The binding site on this target, a Bacteroidota protein containing a mannosyl-glycoprotein endo-beta-N-acetylglucosamidase-like domain, posed a mixed chemical problem. Its helices and loops were rich in lysine, with aromatic and aliphatic side chains in between, so a partner had to accommodate positive charge while covering nonpolar surface. The starting binder was a helical minibinder of 81 residues. Every structure and outcome described here was computed, and none was measured.

Target sequence: MKKIVFALLLLVFNQSVQSQQSNKPKLQAMYDAIKAAGILHPDFVMAQCIQETGWLSCKKCCLRYHNLFGFYIKGNKCKKFESDEECIAYYKTWQDKRYTKWRKKHPKADYYHFLKSVGYATGDKYTAELKPKVAWVRKNLKL

Starting binder: MSWYEALQKLTDEQKKELEKLADEIAYGNEEAEDKMVELYKKWTGYELEDDNVMVIVNGYIRYDDPDEYIKKVYEEKRKEQ

Predicted structure:
């Protein structure tokens, strides 16, 4: 009885920890690609990716179109990319256009306030969910 | 007058033009963004900032009721100032 209960607790705990650990090489590779593209605030941007793709594991979300950051087109449809690399380059171009001028006008605001300002992070629930993911990126992924 | 109050004064025809431009902006047409800022200033006298453009665009491309979304974001931004 104790061995069976202990094995079941270890199995449930291992499945949760194993899911995070088994995905960590993919998450690290994505974080590295975001940094290599020269994207500013890569810890926040990686957290956006995690939020939008369910830790790179969502099967029925925009991830199936290499859409890592939740870009939409008319009719609330996922913007489609041909590769992860195309989506990352698109984000860099978007960030350069939208964030560069904004931060000069808002020198005391952080990237989180920027995301809210452009309507990307509406509602208190998105905010509350993103912050723990930023902390997770900082703790668990290599700079 | 705020950018949101200016938006409320547009006619239905002007809002349809904004929706057409929003679709083009979502596809990455930078000329459509310049056109939206130009027309908005012509119609209302208000010069849209880049973040306000994105809120208008997201409203029109993602929501059946763009005004409800746009109002919500406008009010949330004011609370933080």
């Amino acid at each position: 009885m104790k061995k069976i209960v202990f094995a079941l607790l270890l199995l449930v705990f291992n499945q949760s920890v194993q899911s995070q650990q088994s995905n960590k090489p993919k998450l690290q590779a994505m974080y590295d690609a975001i940094k290599a593209a020269g994207i500013l605030h890569p810890d926040f941007v990686m957290a956006q990716c995690i939020q939008e793709t369910g830790w790179l594991s969502c099967k029925k979300c925009c991830l199936r179109y290499h859409n890592l950051f939740g870009f939409y087109i008319k009719g609330n449809k996922c913007k489609k990319f041909e590769s992860d690399e195309e989506c990352i380059a698109y984000y860099k171009t978007w960030q350069d256009k939208r964030y560069t001028k904004w931060r000069k006008k808002h020198p005391k605001a952080d990237y989180y306030h920027f995301l809210k300002s452009v309507g990307y992070a509406t509602g208190d629930k998105y905010t509350a969910e993103l912050k723990p993911k930023v902390a997770w990126v900082r703790k668990n992924l290599k700079l | 007058m705020s950018w949101y109050e200016a938006l409320q004064k547009l006619t239905d025809e002007q809002k349809k033009e904004l929706e057409k431009l929003a679709d083009e902006i979502a596809y990455g047409n930078e000329e459509a963004e310049d056109k939206m800022v130009e027309l908005y200033k012509k119609w209302t006298g208000y010069e849209l900032e880049d973040d306000n453009v994105m809120v208008i665009v997201n409203g029109y491309i993602r929501y059946d009721d763009p005004d409800e979304y746009i109002k919500k974001v406008y009010e949330e931004k004011r609370k933080e100032q």

Each design was made from, and compared with, the parent sequence, meaning the best one so far. Substitutions always refer to the binder.

## Design 1

Lysine 77 was changed to aspartate and glutamate 80 to methionine, both in helix 5. Lys77 had rested on target Ser117 and hydrogen-bonded to its backbone, while Glu80 formed a salt bridge with target Lys116. Together, the substitutions were predicted to be detrimental to binding. No reliable pose emerged. Aspartate cannot donate lysine's hydrogen bond and methionine cannot pair with a charge, so either could have been responsible.

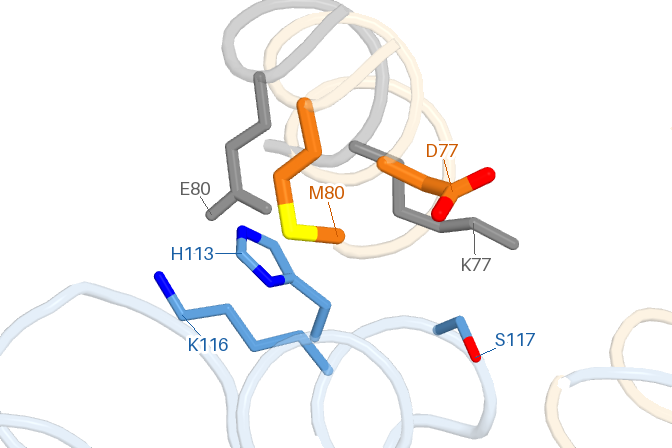
Lysine 77 to aspartate and glutamate 80 to methionine near target His113, Lys116 and Ser117, with old side chains gray, new ones orange and target residues blue. Each close-up shows one of several predicted models, with close polar atoms joined by dashes; some don't hold up in repeat predictions, and the text doesn't count them.

## Design 2

Arginine 62, in helix 4, was changed to tyrosine. It had lain against target Tyr72 and hydrogen-bonded to Asn76. The modelled grip loosened greatly, and the binder's placement became uncertain. A rigid ring probably could not reproduce arginine's combination of flexible reach and polar tip.

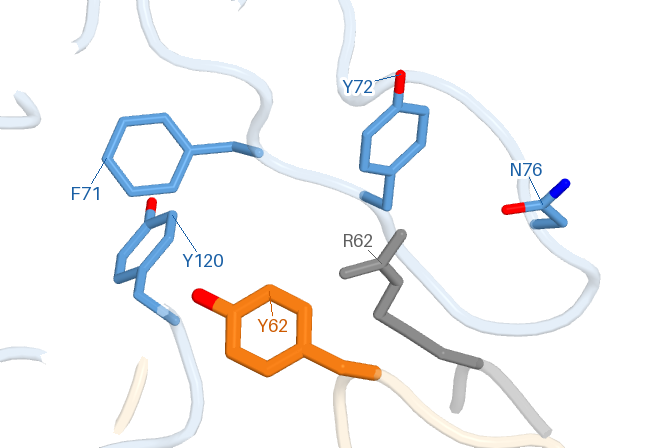
Arginine 62 to tyrosine, with target Phe71, Tyr72, Asn76 and Tyr120.

## Design 3

Arginine 62 was changed to asparagine and glutamate 80 to arginine, replacing the partners of target Tyr72, Asn76 and Lys116. Against the parent sequence, the variant lost heavily on predicted affinity and had no dependable pose. Asparagine may have been too short, and Arg80 may have repelled Lys116; their effects could not be separated.

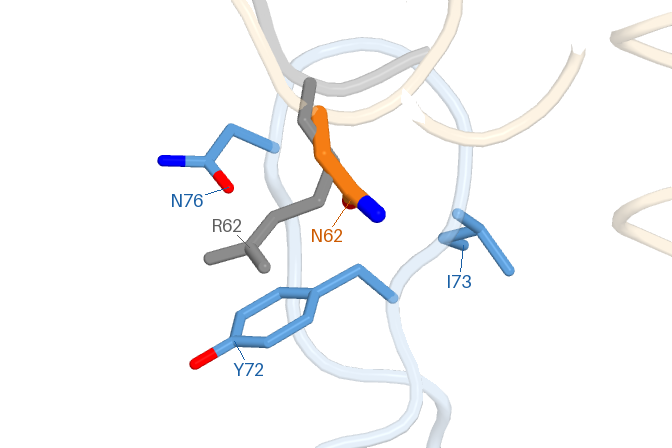
Arginine 62 to asparagine, overlaid on the parent pose beside target Tyr72, Ile73 and Asn76.

## Design 4

Tyrosine 27, which sat in helix 2 against target Ile73, was changed to arginine. The substitution was predicted to benefit binding and was carried forward. Arg27 still touched Ile73 and added a backbone hydrogen bond to target Lys79. Elsewhere, binder Asp23 gained a hydrogen bond to the backbone of target Lys74, and binder Tyr69 settled against target Gly119. Arginine's aliphatic stem apparently replaced the ring well enough, perhaps letting the binder seat more closely.

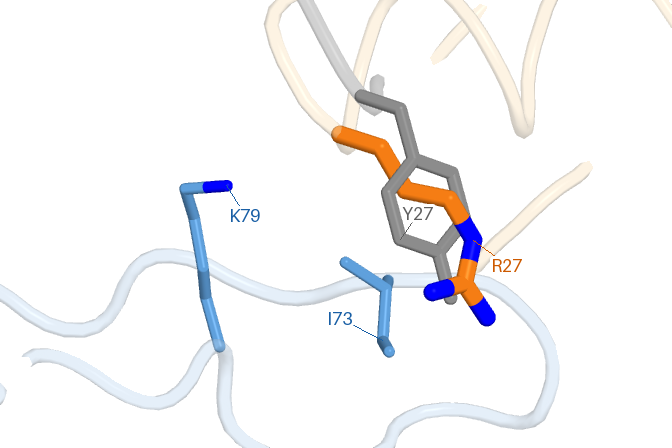
Tyrosine 27 to arginine, with target Ile73 and Lys79.

## Design 5

Glutamate 30 and isoleucine 61 were each changed to tyrosine. Glu30, in helix 3, had no lasting target contact. Ile61, in helix 4, nestled against the target loop at Tyr72, Ile73 and Lys74, and formed backbone-to-backbone hydrogen bonds with Gly75 and Asn76. The computed grip weakened sharply, leaving no trustworthy pose. Crowding of that loop was plausible, though this pair did not isolate it.

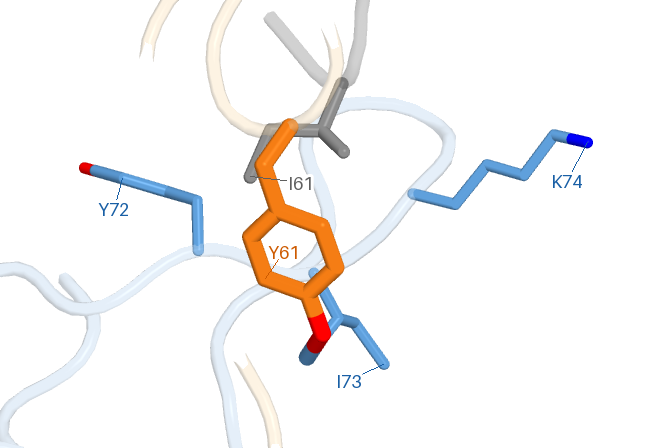
Isoleucine 61 to tyrosine, with target Tyr72, Ile73 and Lys74.

## Design 6

Glutamate 33, in helix 3, was changed to arginine. It had formed salt bridges with target Lys97 and Arg98. The variant fell far behind its parent in predicted affinity and could not be placed with confidence. Charge reversal probably turned attraction to this basic patch into repulsion.

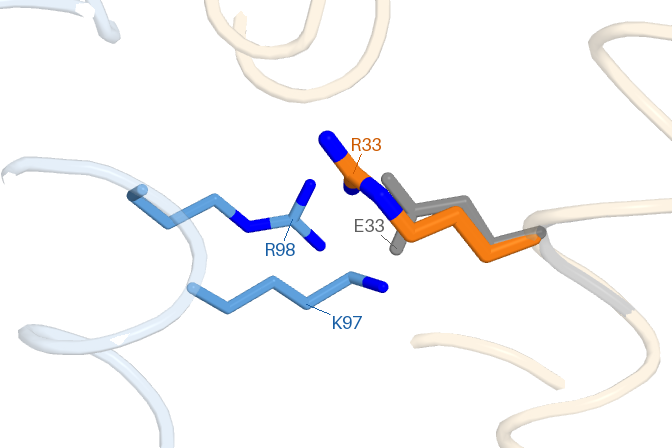
Glutamate 33 to arginine, overlaid on the parent pose beside target Lys97 and Arg98.

## Design 7

Glutamate 80, the salt-bridge partner of target Lys116, was changed to lysine. This was predicted to be highly detrimental to binding, and no credible complex resulted. Made alone, the substitution suggested that the end of helix 5 needed its negative charge opposite Lys116.

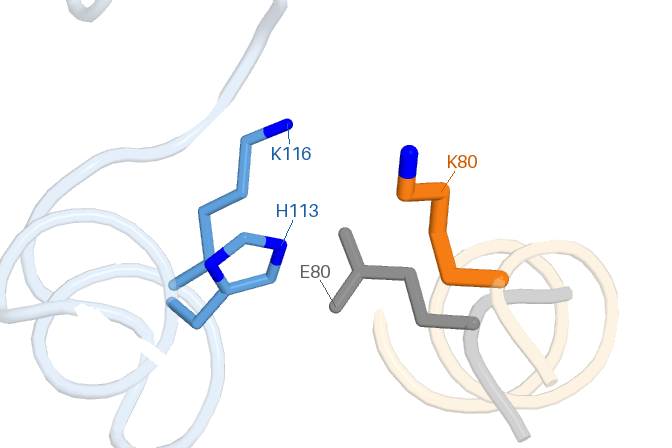
Glutamate 80 to lysine, overlaid on the parent pose beside target His113 and Lys116.

## Design 8

Valine 55, in helix 4, was changed to alanine. It had pressed against target Val118. The modelled hold became much looser, with no well-defined pose. Removing the branched methyl groups likely left a gap in a nonpolar contact that mattered despite its small size.

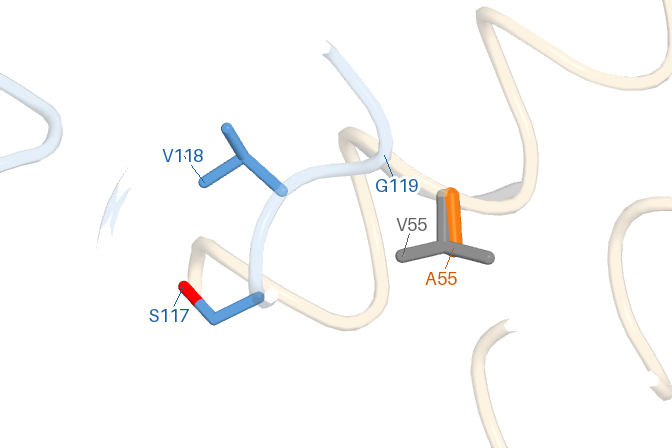
Valine 55 to alanine, overlaid on the parent pose beside target Ser117, Val118 and Gly119.

## Design 9

Aspartate 23, in helix 2, was changed to glutamate. It had touched target Lys74 and hydrogen-bonded to its backbone. The variant lost to the parent sequence on predicted affinity. Glu23 still touched Lys74 but traded the hydrogen bond for a salt bridge. Binder Ala26 and Arg27 left target Ile73, and the Arg27 bond to Lys79 disappeared. The extra methylene may have nudged helix 2 away, costing more than the ion pair returned.

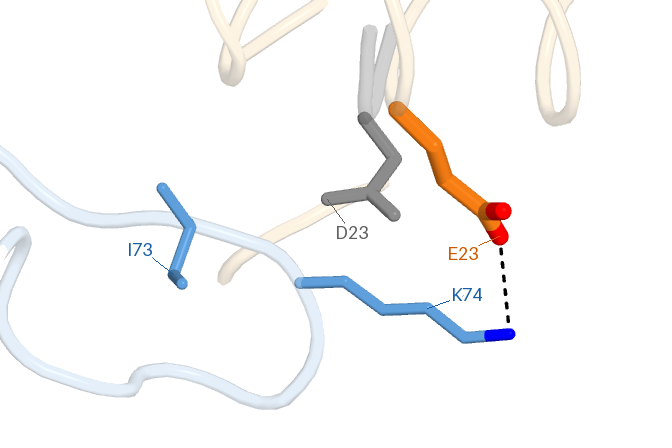
Aspartate 23 to glutamate, with target Ile73 and Lys74.

## Design 10

Glutamate 33, paired with target Lys97 and Arg98, was changed to lysine. The predicted effect on binding was severely detrimental, and the pose was unresolved. Lysine behaved as arginine had, pointing to charge rather than a particular side-chain shape as the likely cause.

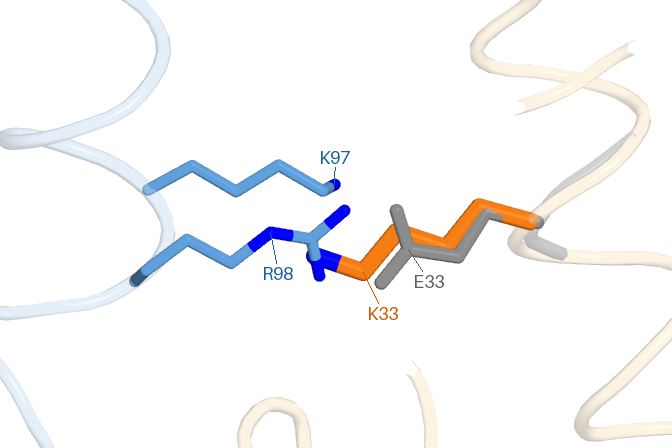
Glutamate 33 to lysine, overlaid on the parent pose beside target Lys97 and Arg98.

## Design 11

Glutamate 33 was changed to glutamine and isoleucine 61 to arginine. The former had paired with target Lys97 and Arg98, and the latter had lain along the loop from Tyr72 to Asn76. The computed grip slackened greatly, without a convincing pose. Neutralizing position 33 or putting a long cation beside target Lys74 could each have explained it.

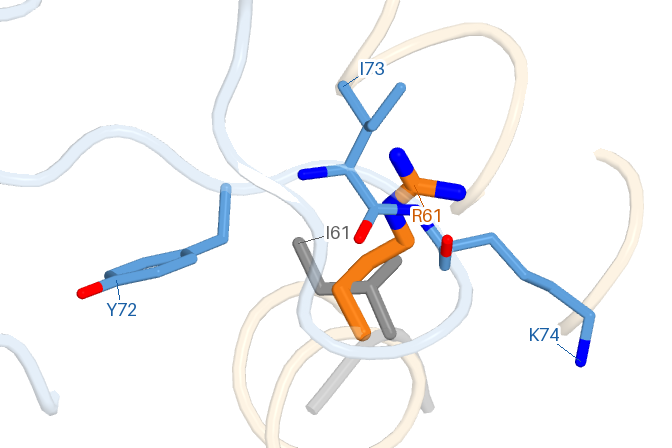
Isoleucine 61 to arginine, overlaid on the parent pose beside target Tyr72, Ile73 and Lys74.

## Design 12

Arginine 62 was changed to glutamate and glutamate 76 to valine. Arg62 had engaged target Tyr72 and Asn76, whereas binder Glu76, in helix 5, only grazed target Gly123. The variant lost by a wide margin on predicted affinity, and its position was indeterminate. Losing Arg62 was the likelier cause, given design 2, but Val76 was not tested alone.

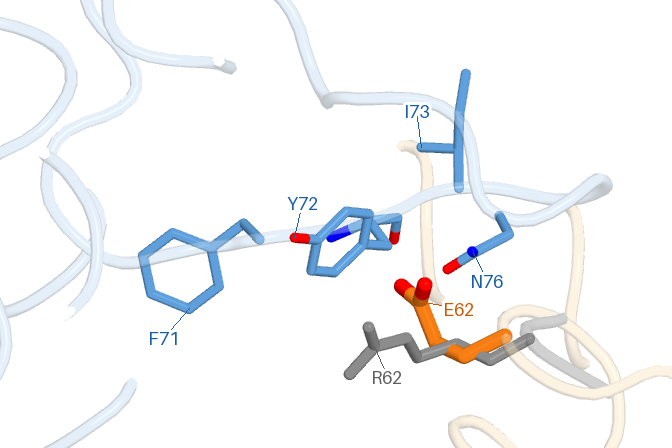
Arginine 62 to glutamate, overlaid on the parent pose beside target Phe71, Tyr72, Ile73 and Asn76.

## Design 13

Aspartate 50 was changed to tyrosine and glutamate 80 to glutamine. In the parent, Asp50 of helix 4 lightly brushed target Lys97, Arg98 and Lys101, and Glu80 paired with Lys116. The combination was predicted to harm binding greatly and gave no reliable arrangement. Both substitutions removed negative charge facing basic residues, which may have weakened the overall attraction.

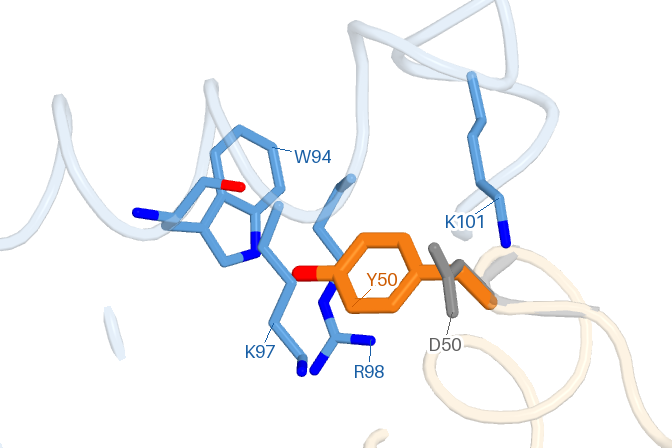
Aspartate 50 to tyrosine, overlaid on the parent pose beside target Trp94, Lys97, Arg98 and Lys101.

## Design 14

Isoleucine 61, lying against target Tyr72, Ile73 and Lys74, was changed to tyrosine, this time alone. The modelled grip was greatly loosened, and docking was uncertain. This substitution was therefore sufficient to account for design 5. The large ring probably obstructed the close approach needed for backbone pairing with target Gly75 and Asn76.

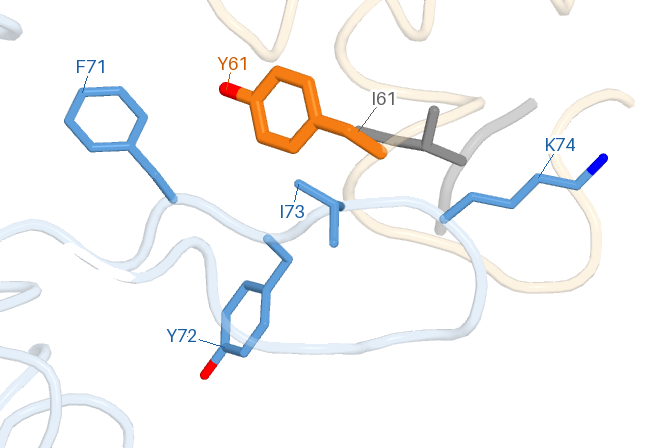
Isoleucine 61 to tyrosine, with target Phe71, Tyr72, Ile73 and Lys74.

## Design 15

Aspartate 23 was changed to glutamate and alanine 26 to glycine. These helix 2 residues had contacted target Lys74 and Ile73, respectively. The variant trailed its parent in predicted affinity. Glu23 again exchanged its hydrogen bond for a salt bridge, and Gly26 scarcely reached Ile73. Binder Arg27 lost target Ile73 and Lys79, and binder Ile61 lost target Tyr72. The resemblance to design 9 suggested that glycine did not make up for the longer acid.

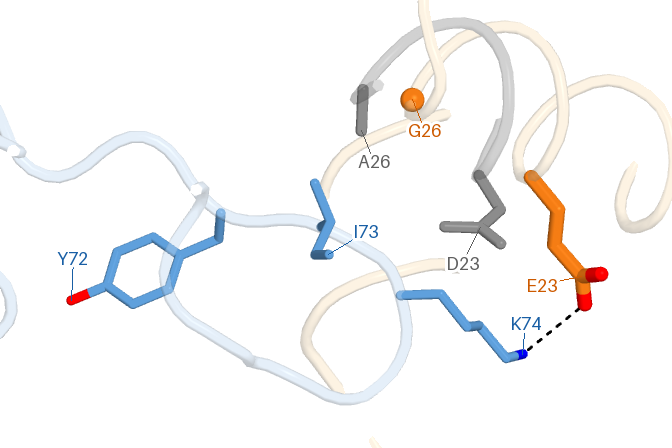
Aspartate 23 to glutamate and alanine 26 to glycine, with target Tyr72, Ile73 and Lys74.

## Design 16

Valine 53 was changed to histidine and glutamate 80 to tryptophan. Val53, in helix 4, had made marginal contact with target Arg98, while Glu80 paired with Lys116. The pair was predicted to be strongly detrimental, with no settled binding mode. Loss of the salt bridge fitted every earlier substitution at position 80, although the contribution of His53 remained unknown.

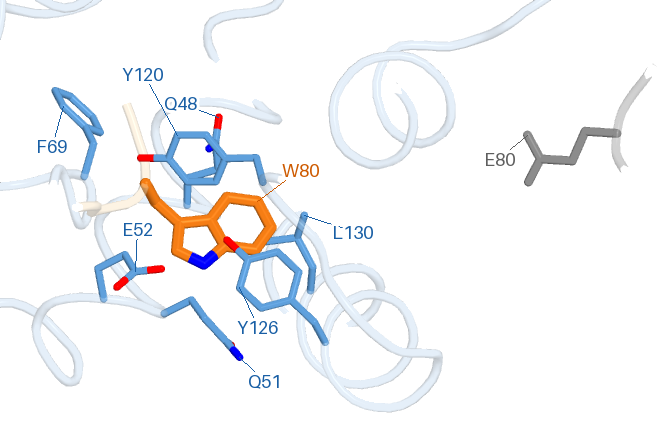
Glutamate 80 to tryptophan, overlaid on the parent pose, with target residues including Gln48, Glu52, Phe69, Tyr120 and Tyr126.

## Design 17

Isoleucine 61, the residue along the target loop from Tyr72 to Asn76, was changed to valine. The computed grip tightened greatly, and this became the parent sequence. Val61 kept the contacts with Ile73 and Lys74 and the backbone bonds to Gly75 and Asn76, but no longer touched Tyr72. No new contact explained the gain. Given the results with tyrosine and arginine, a smaller branched residue may simply have fitted with less strain.

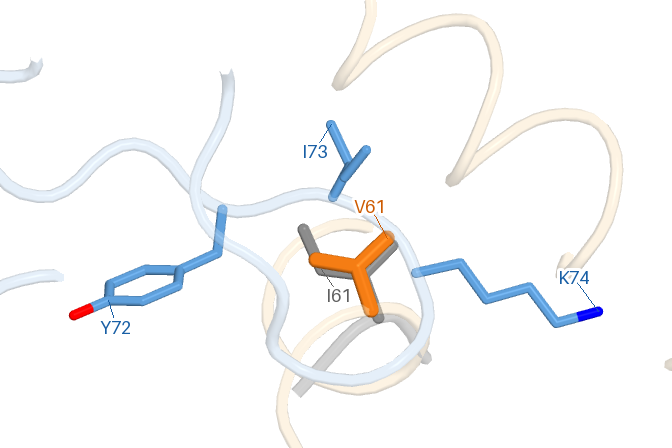
Isoleucine 61 to valine, with target Tyr72, Ile73 and Lys74.

## Design 18

Methionine 54 was changed to tryptophan and asparagine 58 to isoleucine, both in helix 4. Met54 had leaned on target Arg98 and Val118, and Asn58 had hydrogen-bonded to the Val118 backbone. The variant beat its parent on predicted affinity and was kept. Trp54 retained methionine's contacts and also reached target Phe71 and Trp94, while Ile58 gave up the hydrogen bond and rested on Gly119. Binder Asp50 gained a salt bridge to target Lys97 and a backbone hydrogen bond to Arg98, as binder Glu33 lost its bridge to Lys97. Greater nonpolar burial probably helped, but neither substitution could be credited alone.

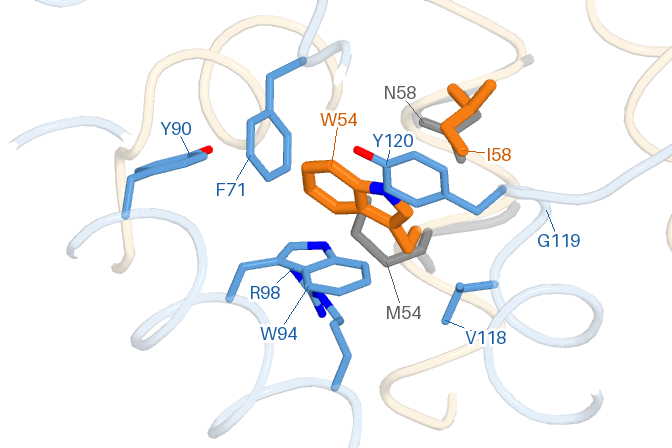
Methionine 54 to tryptophan and asparagine 58 to isoleucine, with target Phe71, Tyr90, Trp94, Arg98, Val118, Gly119 and Tyr120.

## What the predictions favored

Design 18 was the best overall, carrying Arg27, Trp54, Ile58 and Val61. It had a confidently modelled interface and was predicted to bind far better than the starting binder.

Final binder: MSWYEALQKLTDEQKKELEKLADEIARGNEEAEDKMVELYKKWTGYELEDDNVWVIVIGYVRYDDPDEYIKKVYEEKRKEQ

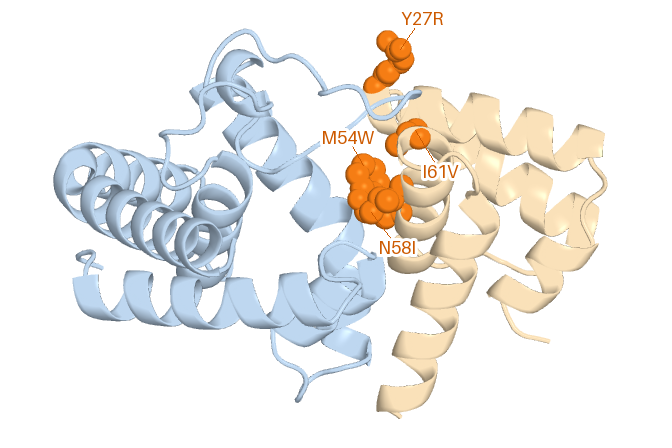
The final complex, with the target pale blue, the binder pale orange and side chains differing from the start as orange spheres.

The predictions favored a nonpolar face on binder helix 4. Val55 covered target Val118, and Trp54 and Ile58, supported only as a pair, spanned target Phe71, Trp94, Val118 and Gly119. Position 61 did best with compact valine, which preserved backbone pairing with the target loop and, in the final model, touched Tyr72 again. Beside it, arginine was preferred at position 62, against target Tyr72 and Asn76.

Around this face, the models favored acids opposite the target's basic residues, notably Glu33 at Arg98 and Glu80 at Lys116, with Asp50 also pairing with Lys97. Helix 2 was best served by the short Asp23 at the target Lys74 backbone and by Arg27 against Ile73, so positive charge was acceptable in the right place. The changes to avoid, according to these predictions, were reversing the charge at 33 or 80, shrinking Val55, replacing Arg62, enlarging position 61 and lengthening Asp23, even for a new salt bridge.